Substitutions in a minibinder against an Enterococcus LURP-one-related protein

The target was a LURP-one-related/scramblase family protein from Enterococcus.

Target sequence: MSEYLIQQKYLGQAARTVVKNPAGVPQFLLVGSWGPKGNVLSVYSMSGTLLAFVKRVPWSFGTRFDLYQDYQKVGTMNRLFHFTLDLYYIQKLGWHVFGNVEEHQYHIFQFRRQVMAMTSGSFTFGDCYVLDIPQVTEAPLAICIASVLDYWLYNTKKDPQKNLKPNLSLD

Starting binder sequence: SSSKEKKMEKLFKAAHKALLLARKLTEKKIKKQKKKIKKKKGGDDEEEKEDEAFLAYLQNNLSIVLLTISKVEDYLDDAAKKNN

Computed backbone of the complex, before any changes:
């Protein structure tokens, strides 16, 4: 069972976040910001090794997030047109990210295999994200994706792609 | 089937419905964008580049939506067989 807890939100503004297991033991460090001082969030091991990172890139059609592992770009995240379902595709890995913004639930699938399940939780110690990532080698990049999903949860008014939602004249 | 599998099936059914709508709306937007480009043939080079880039963006979105529909339908078909 490979669950990870992130006990803060607005990860692009926090500068440093510790990703813990359910016992409270630090597993990864998430470092950086989306703001005036930076456009990169990086996931490090507790020994200080860079494992993955995600770069926020302004673009003509909104904000694009570029994902990196081993200093190679593995894909991008842009929102697609839909009301209640966010969908992203990570090309080099064949990962589909989808979920429900209203229910604060996201999933990553590679074909039929679930790579990650992400939910918001309320606990006696406060709100947090709970990430279920069965394969630890996939956790750094999955945490980068969780950071992007955190961005969209709290920046929906600033997302031009969300503002381009189709009119209500459907079917 | 387990309670977790039932929740996952519900999620995939909701995703399927949303994906079919996304497909329809994306196809409609592509059609409009192609008409826009056709009307502006021979105009400003920078505007034409932007319009072509947006069309390519929409076409890529449609490809992702179609691929995801295929994967979701495979999942739902397998789930239906397992419950029978």
């Amino acid at each position: 069972m490979s669950e990870y807890l992130i006990q803060q939100k607005y990860l692009g503004q926090a500068a440093r976040t510790v990703v813990k297991n359910p016992a409270g033991v630090p597993q990864f460090l998430l470092v950086g910001s989306w703001g005036p001082k930076g456009n990169v969030l990086s996931v490090y091991s507790m020994s200080g090794t860079l494992l993955a990172f995600v770069k926020r890139v302004p673009w003509s059609f909104g904000t694009r997030f570029d994902l990196y592992q081993d200093y190679q770009k593995v894909g991008t995240m842009n929102r697609l047109f839909h009301f209640t379902l966010d969908l992203y595709y990570i090309q080099k890995l064949g990962w589909h990210v989808f979920g429900n913004v209203e229910e604060h639930q996201y999933h990553i699938f590679q074909f039929r295999r679930q790579v990650m399940a992400m939910t918001s939780g309320s606990f006696t110690f406060g709100d947090c994200y709970v990430l279920d990532i069965p394969q630890v080698t996939e956790a750094p990049l999955a945490i980068c994706i969780a950071s992007v999903l955190d961005y969209w949860l709290y920046n929906t008014k600033k997302d031009p792609q969300k503002n381009l939602k189709p009119n209500l004249s459907l079917d | 089937s387990s309670s977790k599998e039932k929740k996952m099936e519900k999620l995939f059914k909701a995703a399927h419905k949303a994906l079919l709508l996304a497909r329809k709306l994306t196809e409609k937007k592509i059609k409009k964008q192609k008409k826009k480009i056709k009307k502006k043939k021979g105009g400003d080079d920078e505007e034409e580049k932007e319009d072509e880039a947006f069309l390519a963006y929409l076409q890529n979105n449609l490809s992702i939506v179609l691929l995801t529909i295929s994967k979701v339908e495979d999942y739902l078909d397998d789930a239906a067989k397992k419950n029978n």

All structures and effects on binding described here were computed, and none was measured.

Mutant 1. With M8V, K24V and D74Y, the binder ranked about level with the starting design, which remained the template for further substitutions. In helix 1, the shorter V8 lay against target F109 as methionine had, and position 24 made no lasting contact as either lysine or valine. In helix 2, Y74 reached target F111, whereas the aspartate had lacked a steady partner. The added aromatic contact brought no net gain in this combination.

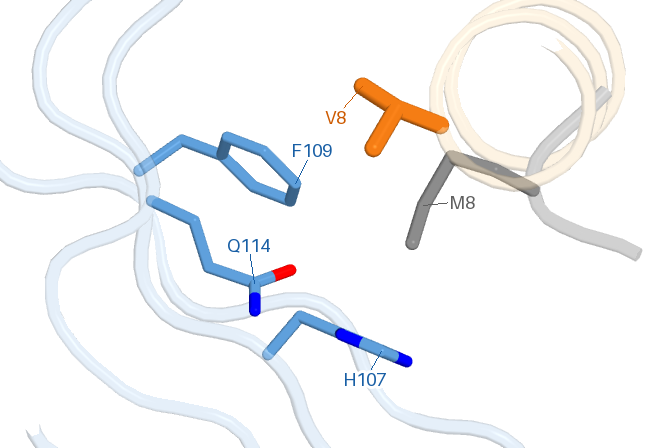
M8V near target H107, F109 and Q114, with the old side chain in gray, the new one in orange and target residues in blue. These views use one predicted model apiece and draw its polar contacts as dashes; the text counts only contacts that most of the models share.

Mutant 2. L21K and T68N together ranked lower than the template. Binder T68 had rested against target L87 and H96 and hydrogen-bonded to the histidine, while L21 had no stable contact. The mutant could not be placed reliably on the target. Losing the threonine methyl group or introducing a charge at a hydrophobic position may have hurt, but the two effects could not be separated.

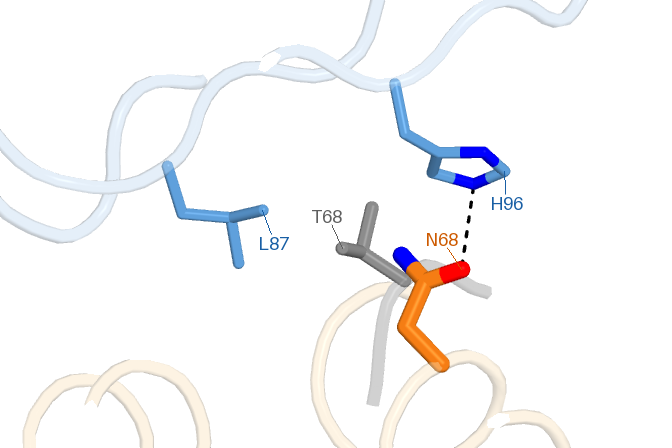
T68N shown with target L87 and H96.

Mutant 3. The pair L25M and K71E ranked higher and became the template. Binder M25 kept the contact that leucine had made with target P166. K71 had lain against target H96 and F111, whereas E71 gave up F111, stayed against H96 and formed a hydrogen bond to it. A carboxylate can accept a hydrogen bond from a histidine ring, which may explain the gain, although the flexible methionine could also have contributed.

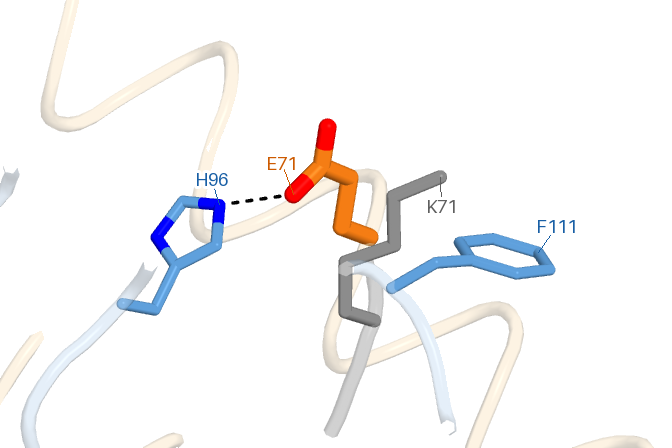
K71E shown with target H96 and F111.

Mutant 4. Introducing Y57W and Y75L gave a lower-ranking design, and neither was kept. Binder Y57 had touched target F61, and the larger W57 reached both W59 and F61. L75 stayed against target R112, as the tyrosine had. The binder also shifted on the target, so the indole may have fitted only at a cost elsewhere, or leucine may have covered the arginine less well than a flat ring.

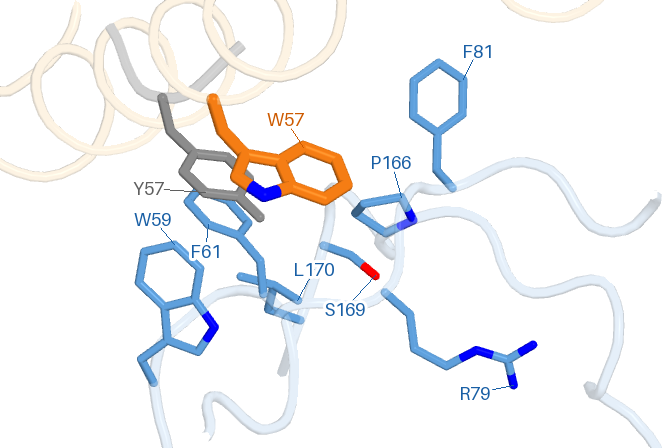
Y57W among target residues including W59, F61, R79 and F81.

Mutant 5. F12I with Y57Q ranked lower than the template. Binder F12 had sat against target F98 and F109, and Y57 against target F61. No dependable binding geometry emerged for the mutant. Both substitutions removed a ring that had faced aromatic target residues, so poorer aromatic packing was a plausible cause, though it could not be assigned to either site.

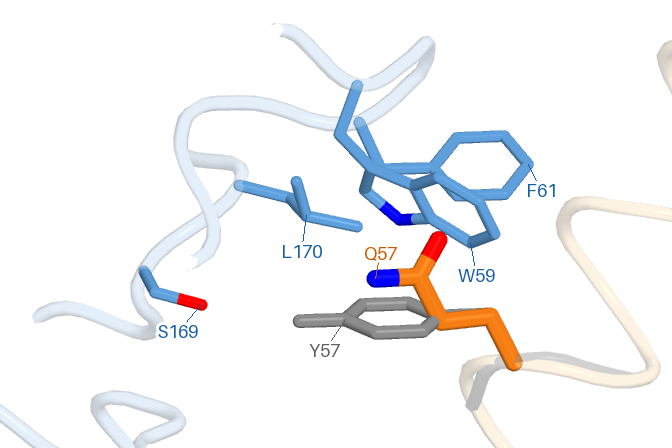
Y57Q, with the mutant laid onto the template's pose, beside target W59, F61, S169 and L170.

Mutant 6. The combination of L11W, F54P and E71N ranked lower. In the template, L11 had contacted target F98 and H107, F54 had met target F61, and E71 had hydrogen-bonded to target H96. The mutant's placement was too uncertain to assign new contacts. Proline lacks a backbone amide hydrogen and may have distorted helix 2, but the bulky tryptophan and the shorter, neutral asparagine were also possible causes.

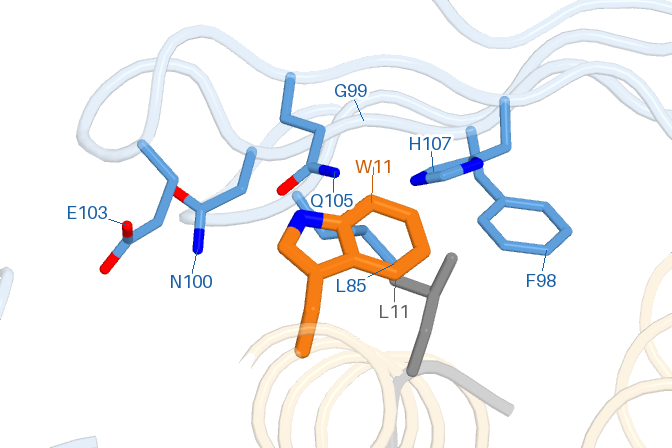
L11W among target residues including L85, F98 and H107.

Mutant 7. Carrying M8E, F12E and A15L, this mutant ranked far lower than the template. The original residues had formed a nonpolar face on helix 1, with M8 on target F109, A15 on target F98 and F12 on both. The prediction no longer settled on a trustworthy complex. Glutamates are costly to bury against phenylalanines, and leucine may have been too large for the space that alanine had occupied.

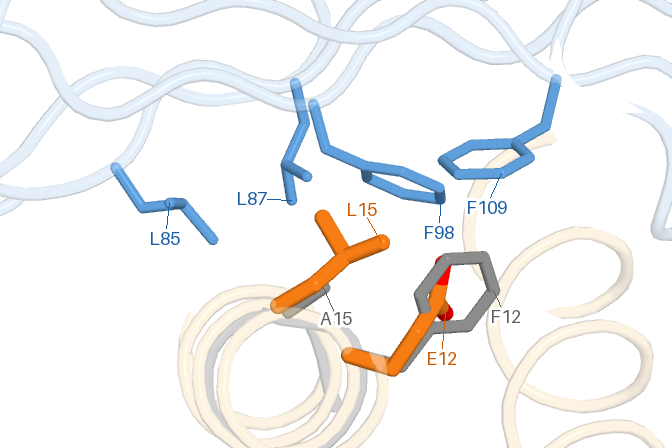
A15L and F12E, with the mutant overlaid on the template's pose, near target L85, L87, F98 and F109.

Mutant 8. D74E alone left the ranking essentially unchanged and was not carried forward. Binder D74 had made a backbone hydrogen bond with target R112, while E74 only grazed target F111 and R112. The substitution preserved the negative charge, and the result suggested that this hydrogen bond contributed little.

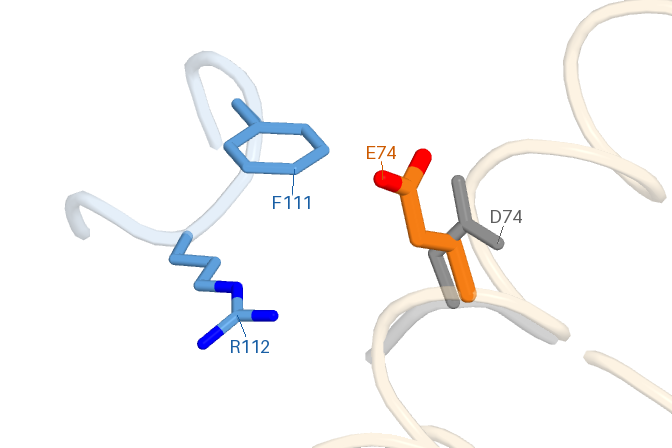
D74E shown with target F111 and R112.

Mutant 9. The single substitution T26Y ranked higher and was adopted into the template. Binder T26 had made no persistent contact, but Y26 lay against target L80 and hydrogen-bonded to its backbone. Elsewhere, binder M8 gained a contact with target R112. Tyrosine probably suited the site because it was long enough to reach the target, offering a ring to the leucine and a hydroxyl to the main chain.

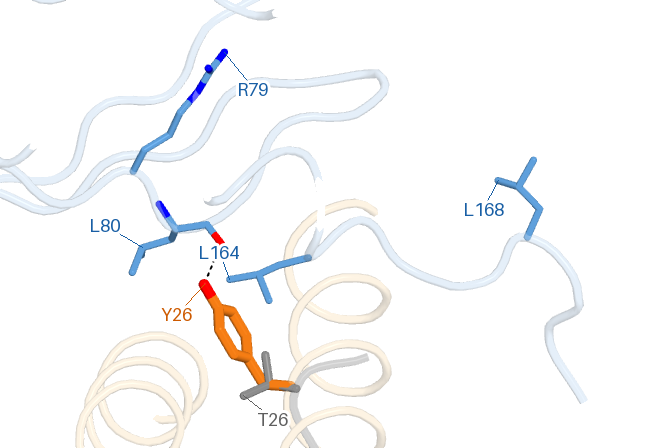
T26Y shown with target R79, L80, L164 and L168.

Mutant 10. M8R, A18H and T68L produced a higher-ranking binder, which became the template. R8 exchanged methionine's contacts with target F109 and R112 for a hydrogen bond to the R112 backbone. A18 had touched target F81, L85 and L87, whereas H18 nestled among target F81, F83, L85 and F98 and hydrogen-bonded to T84 and the L85 backbone. T68 had contacted target H96 and F98, and L68 lay against Y89 and H96 without threonine's hydrogen bond to the latter. Binder E71 also lost its hydrogen bond to H96. Meanwhile, binder A14 met target F98, M25 met target S169, and N61 hydrogen-bonded to target N78. Histidine's polar ring seemed well matched to a loop offering both aromatic and polar groups, but its share of the gain was not isolated.

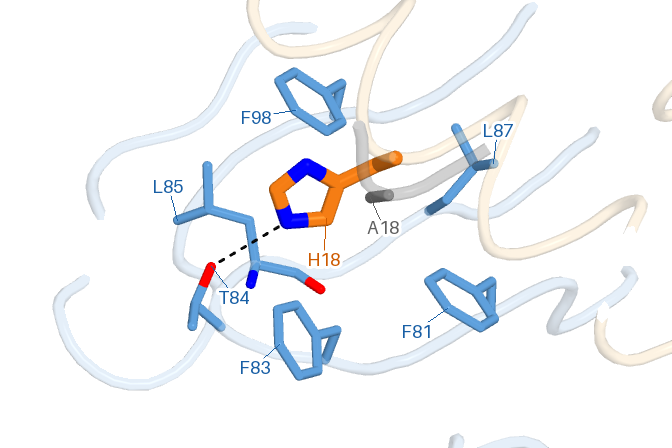
A18H shown with target F81, F83, T84, L85, L87 and F98.

Mutant 11. After A14M, L21F and Y57F, the design ranked far lower. In the template, A14 had faced target F98, L21 had fitted against target F81, F83 and L170, and Y57 had lain on target W59 and F61. The mutant's position on the target was unresolved. Larger side chains at positions 14 and 21 may have crowded an already close fit, and a cost from removing the Y57 hydroxyl could not be excluded.

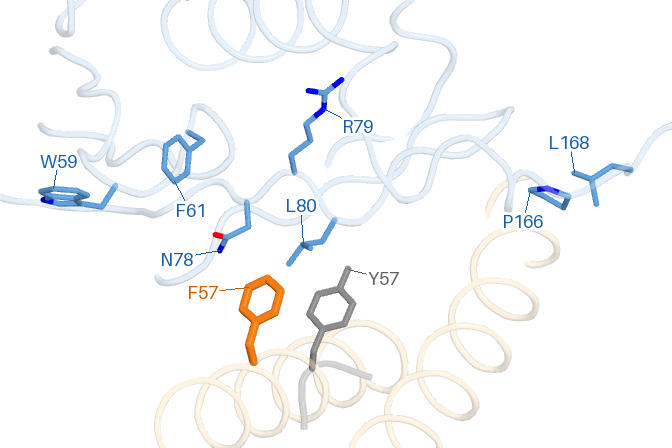
Y57F among target residues including W59, F61, N78 and R79.

Mutant 12. A14E paired with D74S ranked lower than the template. Binder A14 had sat against target F98, but E14 only brushed target L85. S74 formed a hydrogen bond to target R112, which the aspartate had scarcely reached. That bond apparently did not make up for placing a charge at a small hydrophobic contact, although losing the negative charge near R112 may also have mattered.

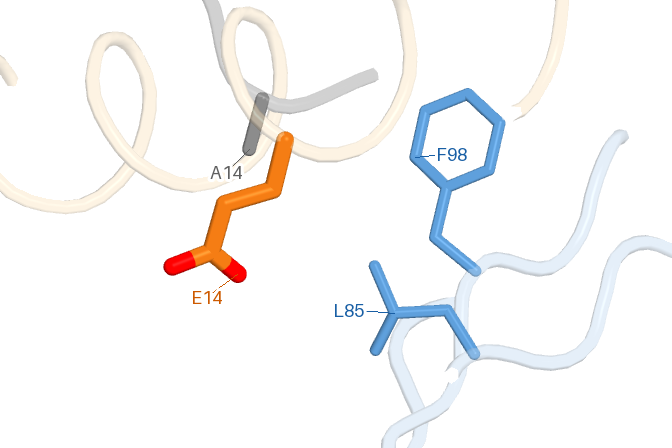
A14E shown with target L85 and F98.

Mutant 13. On its own, Y26I ranked lower, so the tyrosine stayed. Binder Y26 had contacted target L80 and L168 and hydrogen-bonded to the L80 backbone, whereas I26 met target F81. The binder moved, bringing its F12 and V72 onto target F98, while A14 left F98 and H18 lost target F81 and F83. Since both threonine and isoleucine fared worse here, tyrosine's reach and hydroxyl probably mattered more than hydrophobicity alone.

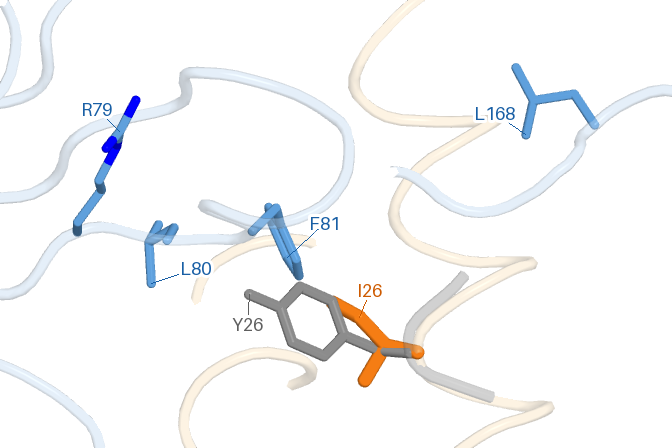
Y26I shown with target R79, L80, F81 and L168.

Mutant 14. Combining A14E with E27K lowered the ranking. Binder E14 again lost alanine's contact with target F98 and only skimmed target L85. Position 27 had no regular target partner with either charge. A14E had now ranked lower alongside two different substitutions, which made it the likely cause, though it was never tested alone.

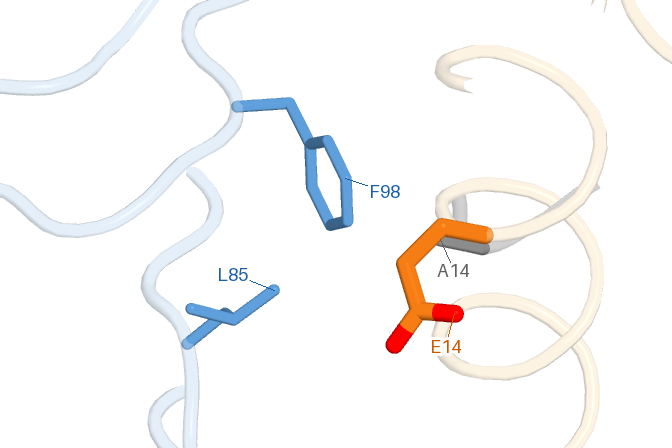
A14E beside target L85 and F98.

Mutant 15. The set E50I, I64Y and Y75Q ranked far lower than the template. Binder E50 had made only glancing contact with target F61, I64 had fitted among target L80, Y89 and Q91, and Y75 had lain against target R112. No reliable arrangement was found for the mutant. Tyrosine may have overfilled the site at position 64, and glutamine may have been a poor replacement for the ring beside the arginine.

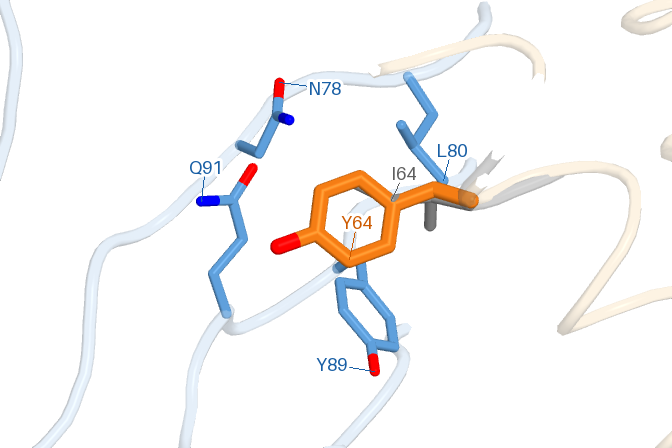
I64Y, with the mutant superimposed on the template's pose, near target N78, L80, Y89 and Q91.

The best design overall was mutant 10, which carried M8R, A18H, L25M, T26Y, T68L and K71E relative to the start. It ranked far higher than the starting design, and its interface was predicted with confidence.

Final binder sequence: SSSKEKKREKLFKAAHKHLLLARKMYEKKIKKQKKKIKKKKGGDDEEEKEDEAFLAYLQNNLSIVLLLISEVEDYLDDAAKKNN

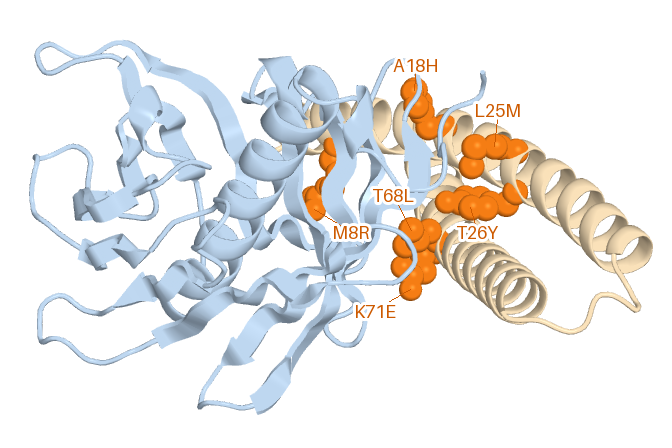
The whole final complex, with the target in pale blue, the binder in pale orange and side chains that differ from the start as orange spheres.

Against this target, the predictions favored a largely nonpolar face spread over two helices and supplemented by hydrogen bonds to the target's backbone. On helix 1, binder L11, F12 and the small A14 and A15 covered the patch formed by target F98, H107 and F109. Binder L21, A22 and M25 gathered around target F81. The clearest single preference was for tyrosine at position 26, reaching target L80. Histidine at 18, against the target's F83 to L85 loop, was favored as part of a set with arginine at 8 and leucine at 68.

On helix 2, the best model placed aromatic F54 and Y57 against target F61, and aliphatic I64 and L68 against target Y89 and its neighbors. Binder N60 and N61 hydrogen-bonded to target Q91 and N78, respectively. E71, favored together with M25, ended up against target F111, while Y75 and a salt bridge from D78 engaged target R112. Changes at binder position 74 brought no evident benefit.

The predictions disfavored short, branched residues at position 26. With less certainty, because these substitutions came in combinations, they also argued against acidic residues facing target F98 and F109, extra bulk at binder positions 11, 14, 15, 21 and 64, replacement of Y57 or Y75, and proline within helix 2.